# Shaping a minibinder against TauB

A tyrosine on a surface loop of TauB offers a partner an aromatic ring, a hydroxyl and an accessible stretch of backbone. Nearby lie hydrophobic side chains and a helix bearing both acidic and basic residues. This site, on the taurine import ATP-binding protein of *Chryseobacterium fistulae*, is the target of a 65-residue helical minibinder. Every structure and binding outcome here is computed, and none has been measured.

Target sequence: MNILEVNNFNVKINKFALNIPELVVKQGDIFHIKGKNGVGKTVFLNTLMGFMNYSGKLKITTKDVKGFINNDTLIPYLYPSEYFRYLEKANSNNKYLENCKSFSKLLKFDIDEKKYIRDLSEGNKKKVGIISILSLENDLMIFDEPYAYLDDFSCNVLDDFFINKKPDSTIIFSSHQETKVANDSFDFSEL

Starting binder: MEKVKKILKKLGLGIYVSAEPESEDEKERLIKSLREAGEKQKKYAESEEEFEEALDAVEEEIKEL

The predicted pose of the binder on its target:
Amino acid sequence: MNILEVNNFNVKINKFALNIPELVVKQGDIFHIKGKNGVGKTVFLNTLMGFMNYSGKLKITTKDVKGFINNDTLIPYLYPSEYFRYLEKANSNNKYLENCKSFSKLLKFDIDEKKYIRDLSEGNKKKVGIISILSLENDLMIFDEPYAYLDDFSCNVLDDFFINKKPDSTIIFSSHQETKVANDSFDFSEL
Amino acid sequence: MEKVKKILKKLGLGIYVSAEPESEDEKERLIKSLREAGEKQKKYAESEEEFEEALDAVEEEIKEL
């Protein structure tokens, strides 16, 4: 079963153009969007999130899509615990905070940190964003460069998190480096 | 108001549209966050004027919570 089907897709932003003749993602896949920074990975992921206009065909077979694209989508003047509590209420999920605590512990992130999100390191901001999405029960999860700013330990933990979401969730993520957990990929440098 | 919500969601600020702050202090910090994030996203808006109006509308909704 396919969760994403792309045909004759086009986006233009200023002088940049992204053209994808065909791309398919199967339900339950951990799908890797490969390529160097600047080849259009973030543009594509923003389009999947509904943030960009496009031409051509883009079909997503679920409306249950969540993702973390960049740290600027966090709420900068909240503490992490306040941010997670806010999201629990916004999603009406009684287990959300319990999930946040579990993921935080495994990533060695102090969920009770008393710094505003804006004052966290880039790596800890990334962890907040990743935890915020993985703690949901979504059909499709989208991550832009989720391994960036993470040390080797955290990258391995994230690999385990992605594997443990199979087959109930589909994951589409971007990265410029190889991954051990993706079961399918598309290299944007070959467009 | 649906237009306002669509404008903010399209620029990644949808989380503020469903805000449920628990104190006046949190409300003030949410408004500050909305303005800081909104300033960063304004250059990507199709209409900066409509975007500013959307920010104003959501800010007023947060103040009334």

Each mutant is compared with the template, the best design so far, which is initially the starting binder. All edits are to the binder.

## Helix 1, helix 2 and the following loop

The first mutant carries K9→Y in helix 1, where the lysine only grazes target F51. The predicted consequence for complex formation is a large loss. The tyrosine rests against target F51 and T73, but the binder sits in a different orientation, so the ring may be favoring another arrangement at the expense of the original one.

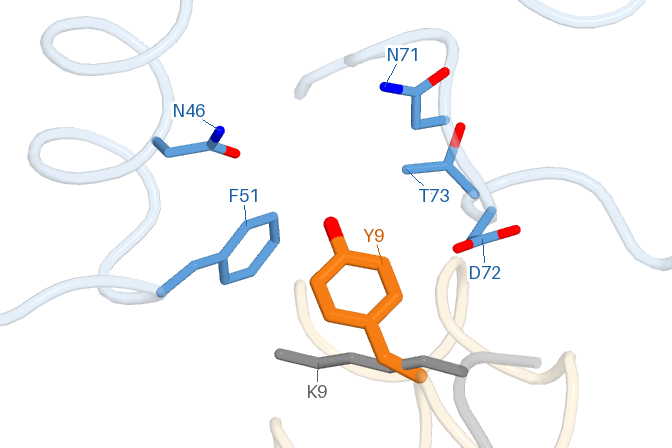
K9→Y with target F51 and T73, the old side chain in gray, the new one in orange and target residues in blue. Throughout, dashed lines are the polar contacts of just the one model drawn; some don't hold up in repeat predictions, and the text doesn't count them.

E20→Q neutralizes a loop glutamate that lightly touches target Y86 and K89. Following this edit, the binder is expected to bind much less tightly. It docks differently, and the glutamine finds no lasting partner. Attraction between the acid and K89 may have helped position the loop.

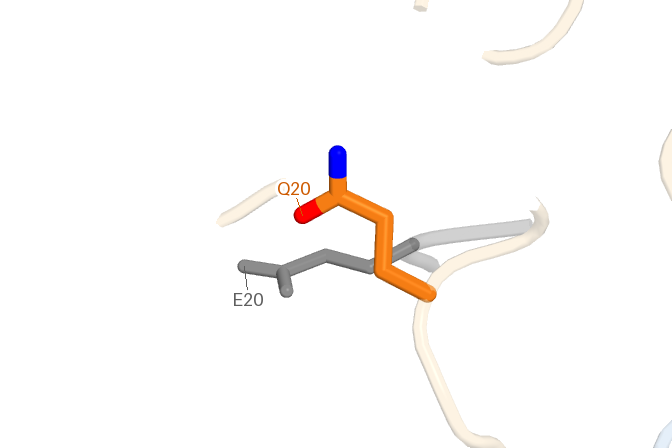
E20→Q, with no target residue near enough to be drawn.

The next mutant combines Y16→R, S18→L and A19→L. Y16, in helix 2, lies against target I75; in the loop, S18 brushes target A90 and A19 rests on target Y86. Taken together, these edits may well weaken binding greatly, according to the prediction. The leucines find contacts, L18 with K89 and A90 and L19 with Y86, but R16 only skims target L87 and A90. The binder shifts, I15 leaves I75, and the hydrogen bonds to target N53 disappear. Disturbed packing around I75 is a plausible cause, though no single edit can be blamed.

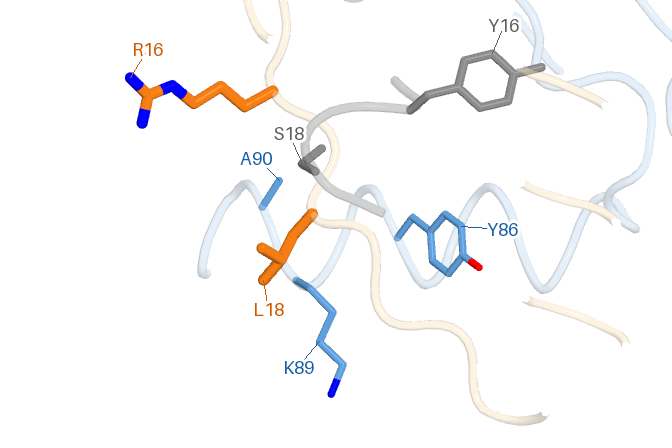
Y16→R and S18→L with target Y86, K89 and A90.

## Helix 3 and its polar partners

S18→N changes the serine near target A90, while E26→L and K40→S replace helix 3 residues that form salt bridges with target R85 and D72, respectively. This mutant's predicted affinity roughly matches the template's, and the edits are not kept. N18 has no stable contact, L26 grazes target L78, and S40 hydrogen-bonds to D72. Binder E22 also loses R85, and K10 loses target N53. These polar links appear dispensable in this combination, perhaps offset by new packing of S33 and E36 on target I75 and P76.

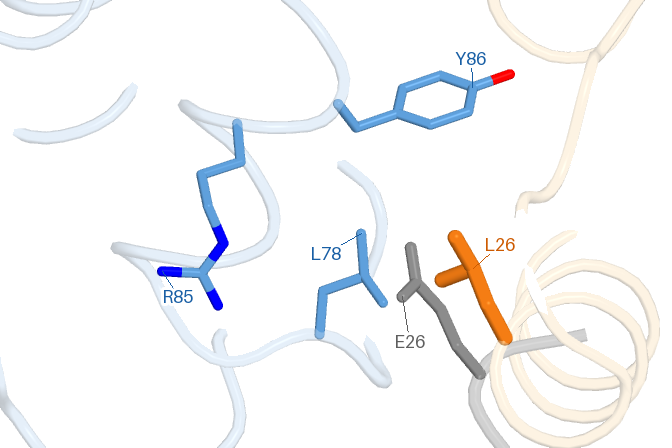
E26→L with target L78, R85 and Y86.

S33→K alters a helix 3 serine that nestles against target P76 and hydrogen-bonds to the backbone of Y77, the loop tyrosine. The modelled effect on binding is a large loss. No reliable complex emerges. Lysine probably cannot fit where the helix approaches the target so closely, nor reproduce the short reach of the hydroxyl.

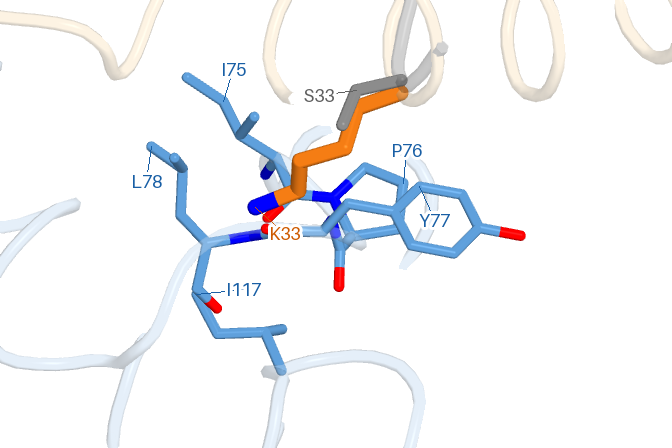
S33→K with target I75, P76, Y77 and L78.

## The surfaces around target Y86 and Y77

A19→R puts a long, charged side chain in place of the methyl group resting on target Y86. After this edit, the binder is predicted to bind far less tightly. It adopts another orientation, with the arginine against target K63. As with the earlier leucine, the replacement may be too large for the original fit.

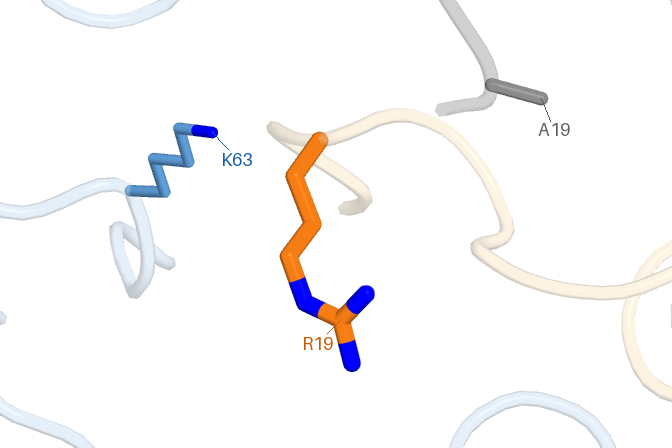
A19→R with target K63.

The next mutant carries I15→E, R29→M and E46→N. I15, in helix 2, fits among target I75, Y86 and L87. R29, in helix 3, lies against target Y77 and Y116, hydrogen-bonds to the Y77 backbone and forms a salt bridge with target E82. E46, in a later loop, hydrogen-bonds to target N53. As a set, the edits are expected to weaken binding severely. The complex cannot be placed with confidence. Putting an acid in a hydrophobic patch and removing the arginine's polar bonds could each be costly, but this mutant cannot separate them.

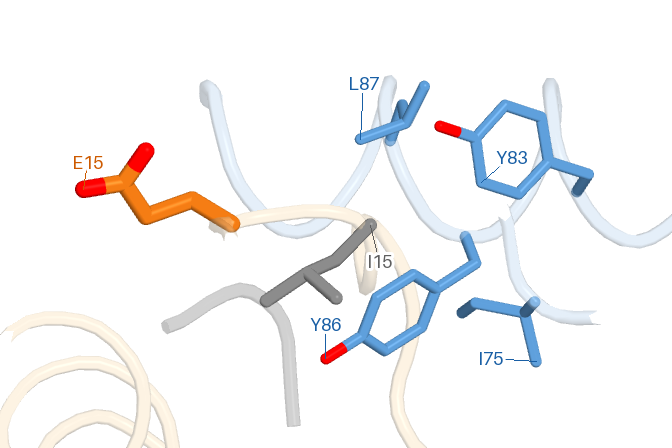
I15→E with target I75, Y83, Y86 and L87.

R29→A changes the arginine alone, cutting back the side chain that reaches target Y77, E82 and Y116. Computed affinity falls far below the template's. Again there is no dependable docking arrangement, which suggests that R29 anchors the binder through its combination of reach, charge and hydrogen bonding.

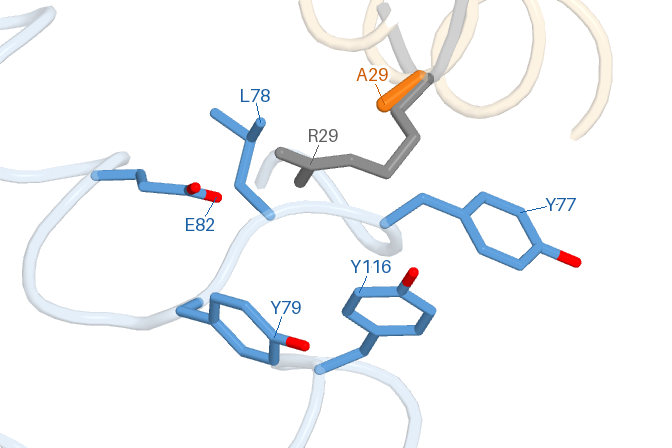
R29→A with target Y77, E82 and Y116.

R29→V offers the same Y77 and E82 surface a branched hydrophobic group in place of arginine. The predicted result is a large loss of binding. The binder docks another way, with valine against target K89. Neither alanine, valine nor the earlier methionine supplies the guanidinium group that this site seems to need.

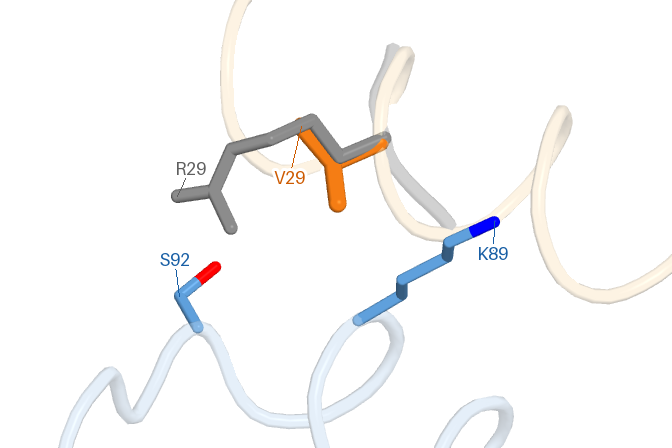
R29→V with target K89 and S92.

E20→K reverses the charge of the loop residue beside target Y86 and K89. With this edit, the binder is expected to hold the target much less tightly. Its orientation changes, and the lysine makes no persistent contact. Since glutamine also fares poorly, loss of the acid is a likelier explanation than repulsion alone, although such slight original contacts hardly explain the size of the effect.

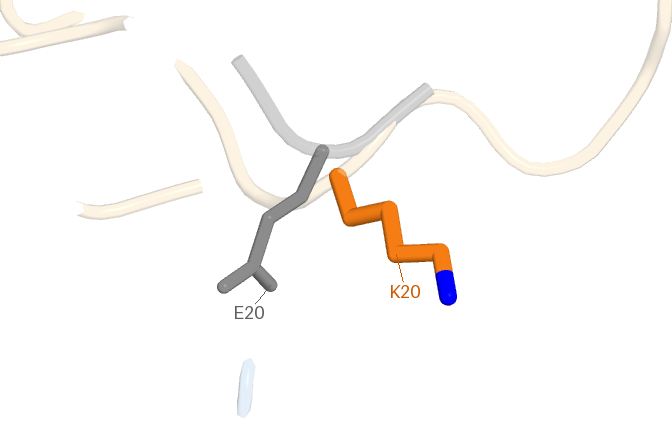
E20→K, with no target residue within drawing distance.

## Along helix 3 and the adjoining loop

Q41→R changes a helix 3 glutamine that has no steady contact with the target. On its own, this edit is predicted to tighten binding. The arginine lies against target D72 and hydrogen-bonds to its backbone, while binder E46 loses its bond to target N53. A longer hydrogen-bond donor apparently reaches a surface that glutamine leaves unused. This mutant becomes the template.

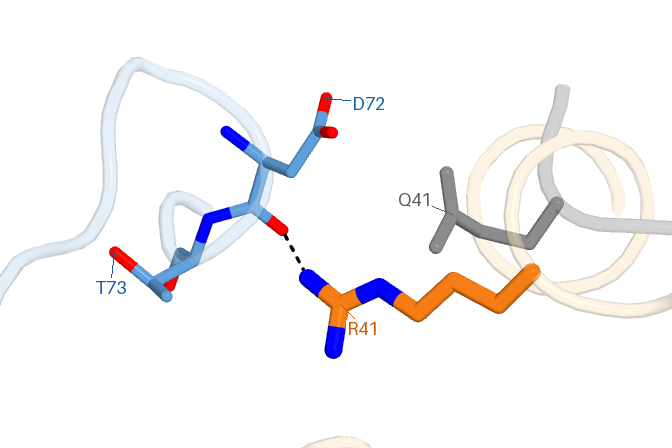
Q41→R with target D72 and T73.

A19→F places an aromatic ring where alanine meets target Y86. Predicted affinity drops sharply relative to the new template. The phenylalanine still touches Y86, but binder I15 and Y16 both leave target I75, moving to target F51 and K66, respectively. Binder E20 also loses a salt bridge that it makes with target K89 in this template. Every larger residue tried at position 19 accompanies a rearranged interface, suggesting that there is little room to spare.

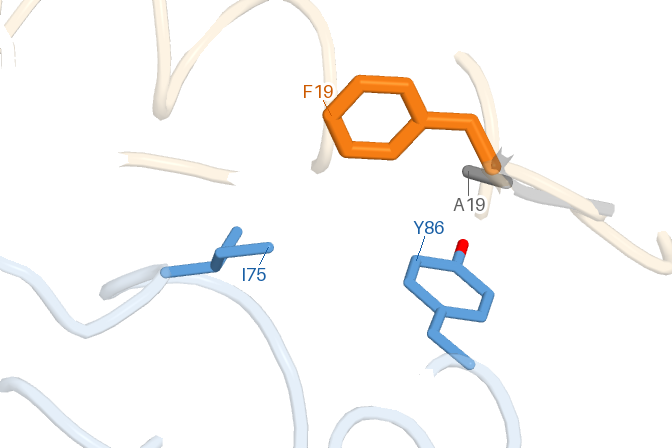
A19→F with target I75 and Y86.

A37→N introduces an amide on helix 3, where alanine makes no lasting target contact. The modelled consequence for complex formation is a gain. Asparagine hydrogen-bonds to the backbone of target D72 and L74 and lies against P76; its short polar side chain seems well matched to this loop. Elsewhere, the backbone of binder I15 and A19 gains hydrogen bonds to target Y86. The salt bridge from E20 to target K89 disappears, so that pairing is evidently not required here. The edit joins R41 in the template.

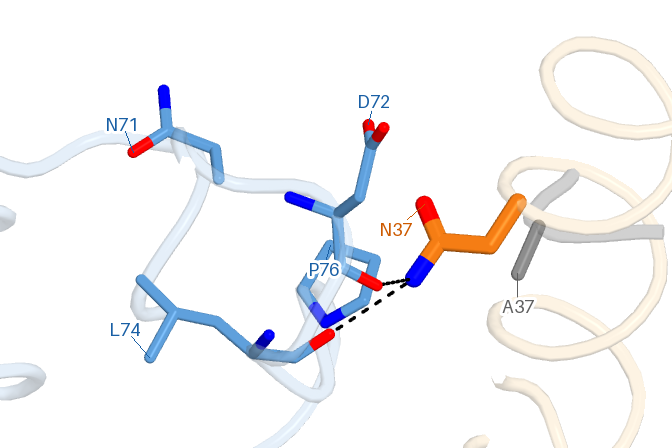
A37→N with target D72, L74 and P76.

The next mutant combines L11→N in helix 1, V17→Q in helix 2 and E26→Q in helix 3. L11 grazes target F51, V17 grazes target Y86, and E26 now sits near the like charge of target E82. Following these edits, the binder is predicted to bind more tightly. N11 and Q17 remain marginal contacts, whereas Q26 rests on target L78 and hydrogen-bonds to E82. Exchanging repulsion for a hydrogen bond is an attractive explanation, but the edit is not tested alone. R41 also gains a bond to the backbone of target F51, while binder E22 loses a salt bridge to target K89 and comes near E82. All three edits enter the template.

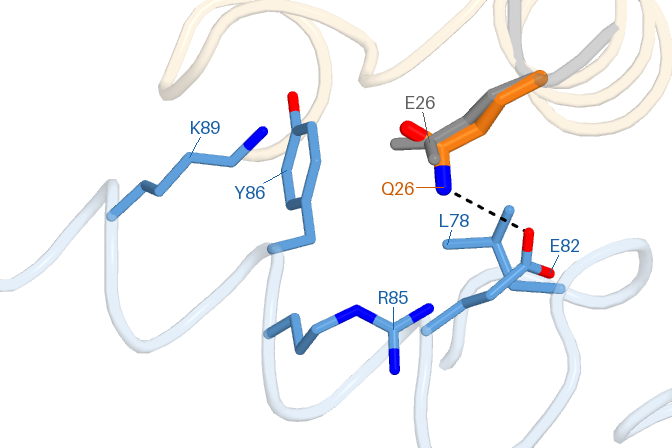
E26→Q with target L78, E82 and R85.

## Contacts with target I75, N53, Y77 and Y86

Y16→F removes the hydroxyl from the helix 2 ring that lies on target I75. Taken alone, this mutant is expected to bind about as tightly as the template. Phenylalanine preserves the I75 contact, suggesting that the ring does the work. The template keeps its tyrosine.

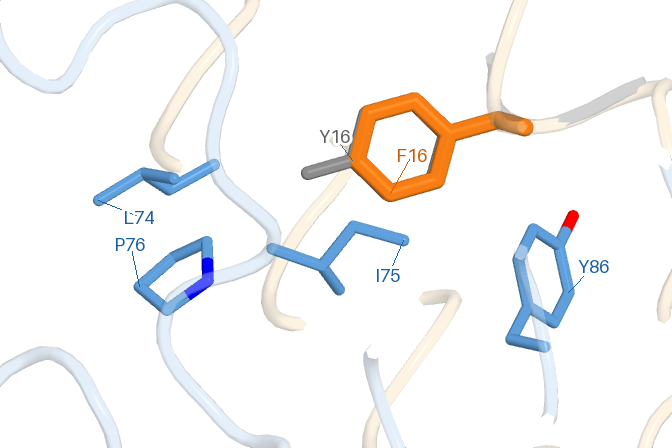
Y16→F with target L74, I75 and P76.

K10→M replaces the helix 1 lysine that hydrogen-bonds to target N53 with an uncharged side chain of similar length. Computed affinity is greatly reduced. Methionine settles against target F51 and cannot supply the same bond. That bond also vanished without a net penalty in the mutant carrying E26→L, however, so its loss does not fully explain this result.

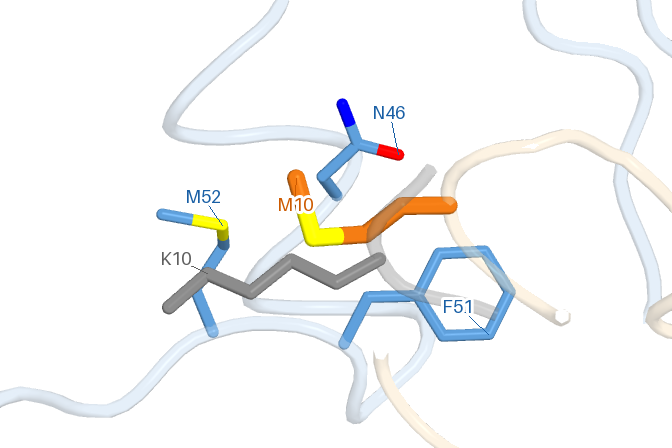
K10→M with target N46, F51 and M52.

K32→E reverses the charge of a helix 3 residue lying against target Y77. The predicted effect on binding is negligible, and the template is unchanged. Glutamate touches the same ring, while binder E36 shifts its packing from Y77 to target P76. The contact at position 32 probably depends on the carbon stem that lysine and glutamate share.

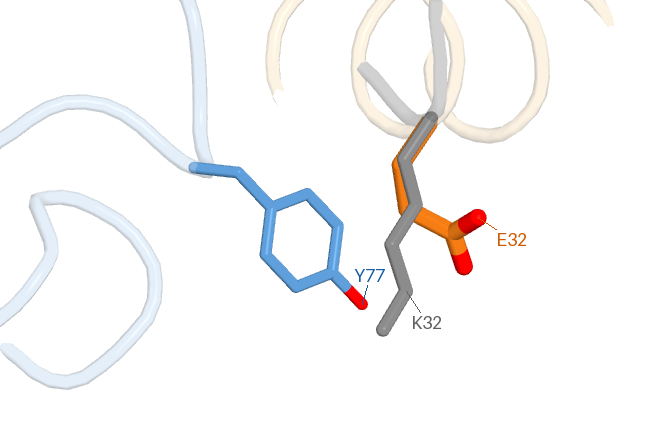
K32→E with target Y77.

Q17→G removes a helix 2 side chain that only brushes target Y86. After this edit, the binder is expected to bind about as well as the template. The backbone at positions 17 and 18 now hydrogen-bonds to Y86, while R41 loses its bond to the target F51 backbone. These changes may cancel, and the glutamine itself appears to add little. The edit is not retained.

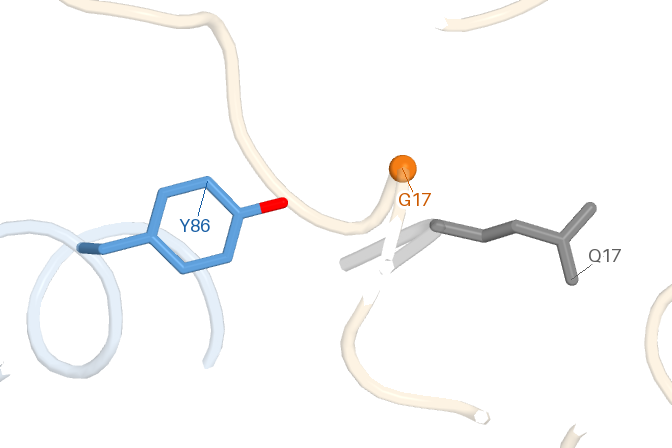
Q17→G with target Y86.

## What the TauB site favors

The best design carries L11→N, V17→Q, E26→Q, A37→N and Q41→R. It is predicted to bind far better than the starting binder, with a confidently modelled interface.

Final binder: MEKVKKILKKNGLGIYQSAEPESEDQKERLIKSLRENGEKRKKYAESEEEFEEALDAVEEEIKEL

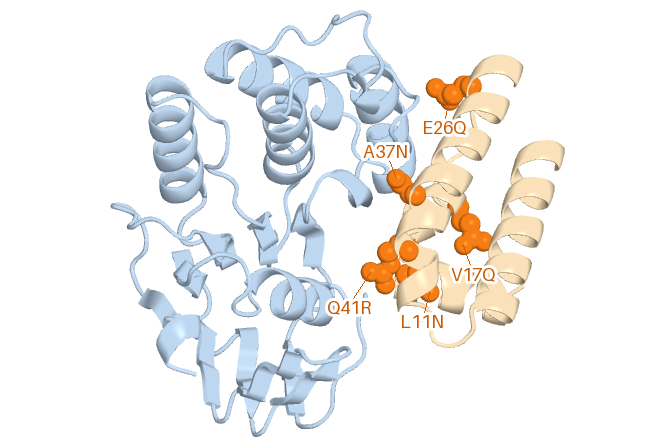
The final complex, with the target in pale blue, the binder in pale orange and the side chains that differ from the start as orange spheres.

The predictions favor a binder that lays helix 3 along the target loop from D72 to L78. Binder position 29 calls for arginine, spanning target Y77, E82 and Y116, and position 33 suits a small hydrogen-bonding residue such as serine. Asparagine at 37 and arginine at 41 add bonds to the target backbone. Neutral glutamine at 26 suits target E82, although its support comes from a combined mutant.

Across target I75, Y86 and L87, the models favor hydrophobic packing by binder I15, an aromatic ring at 16 and a residue as small as alanine at 19. Glutamate at 20 and lysines at 9 and 10 are best retained, even though their contacts explain their value only in part. Position 17 tolerates loss of its side chain, and position 32 accepts either charge.

The changes to avoid are added bulk at 19 or 33, removal of the arginine at 29 or the acid at 20, and probably a charge at 15. A new hydrophobic contact is no assurance of better predicted binding when it comes with a displaced interface.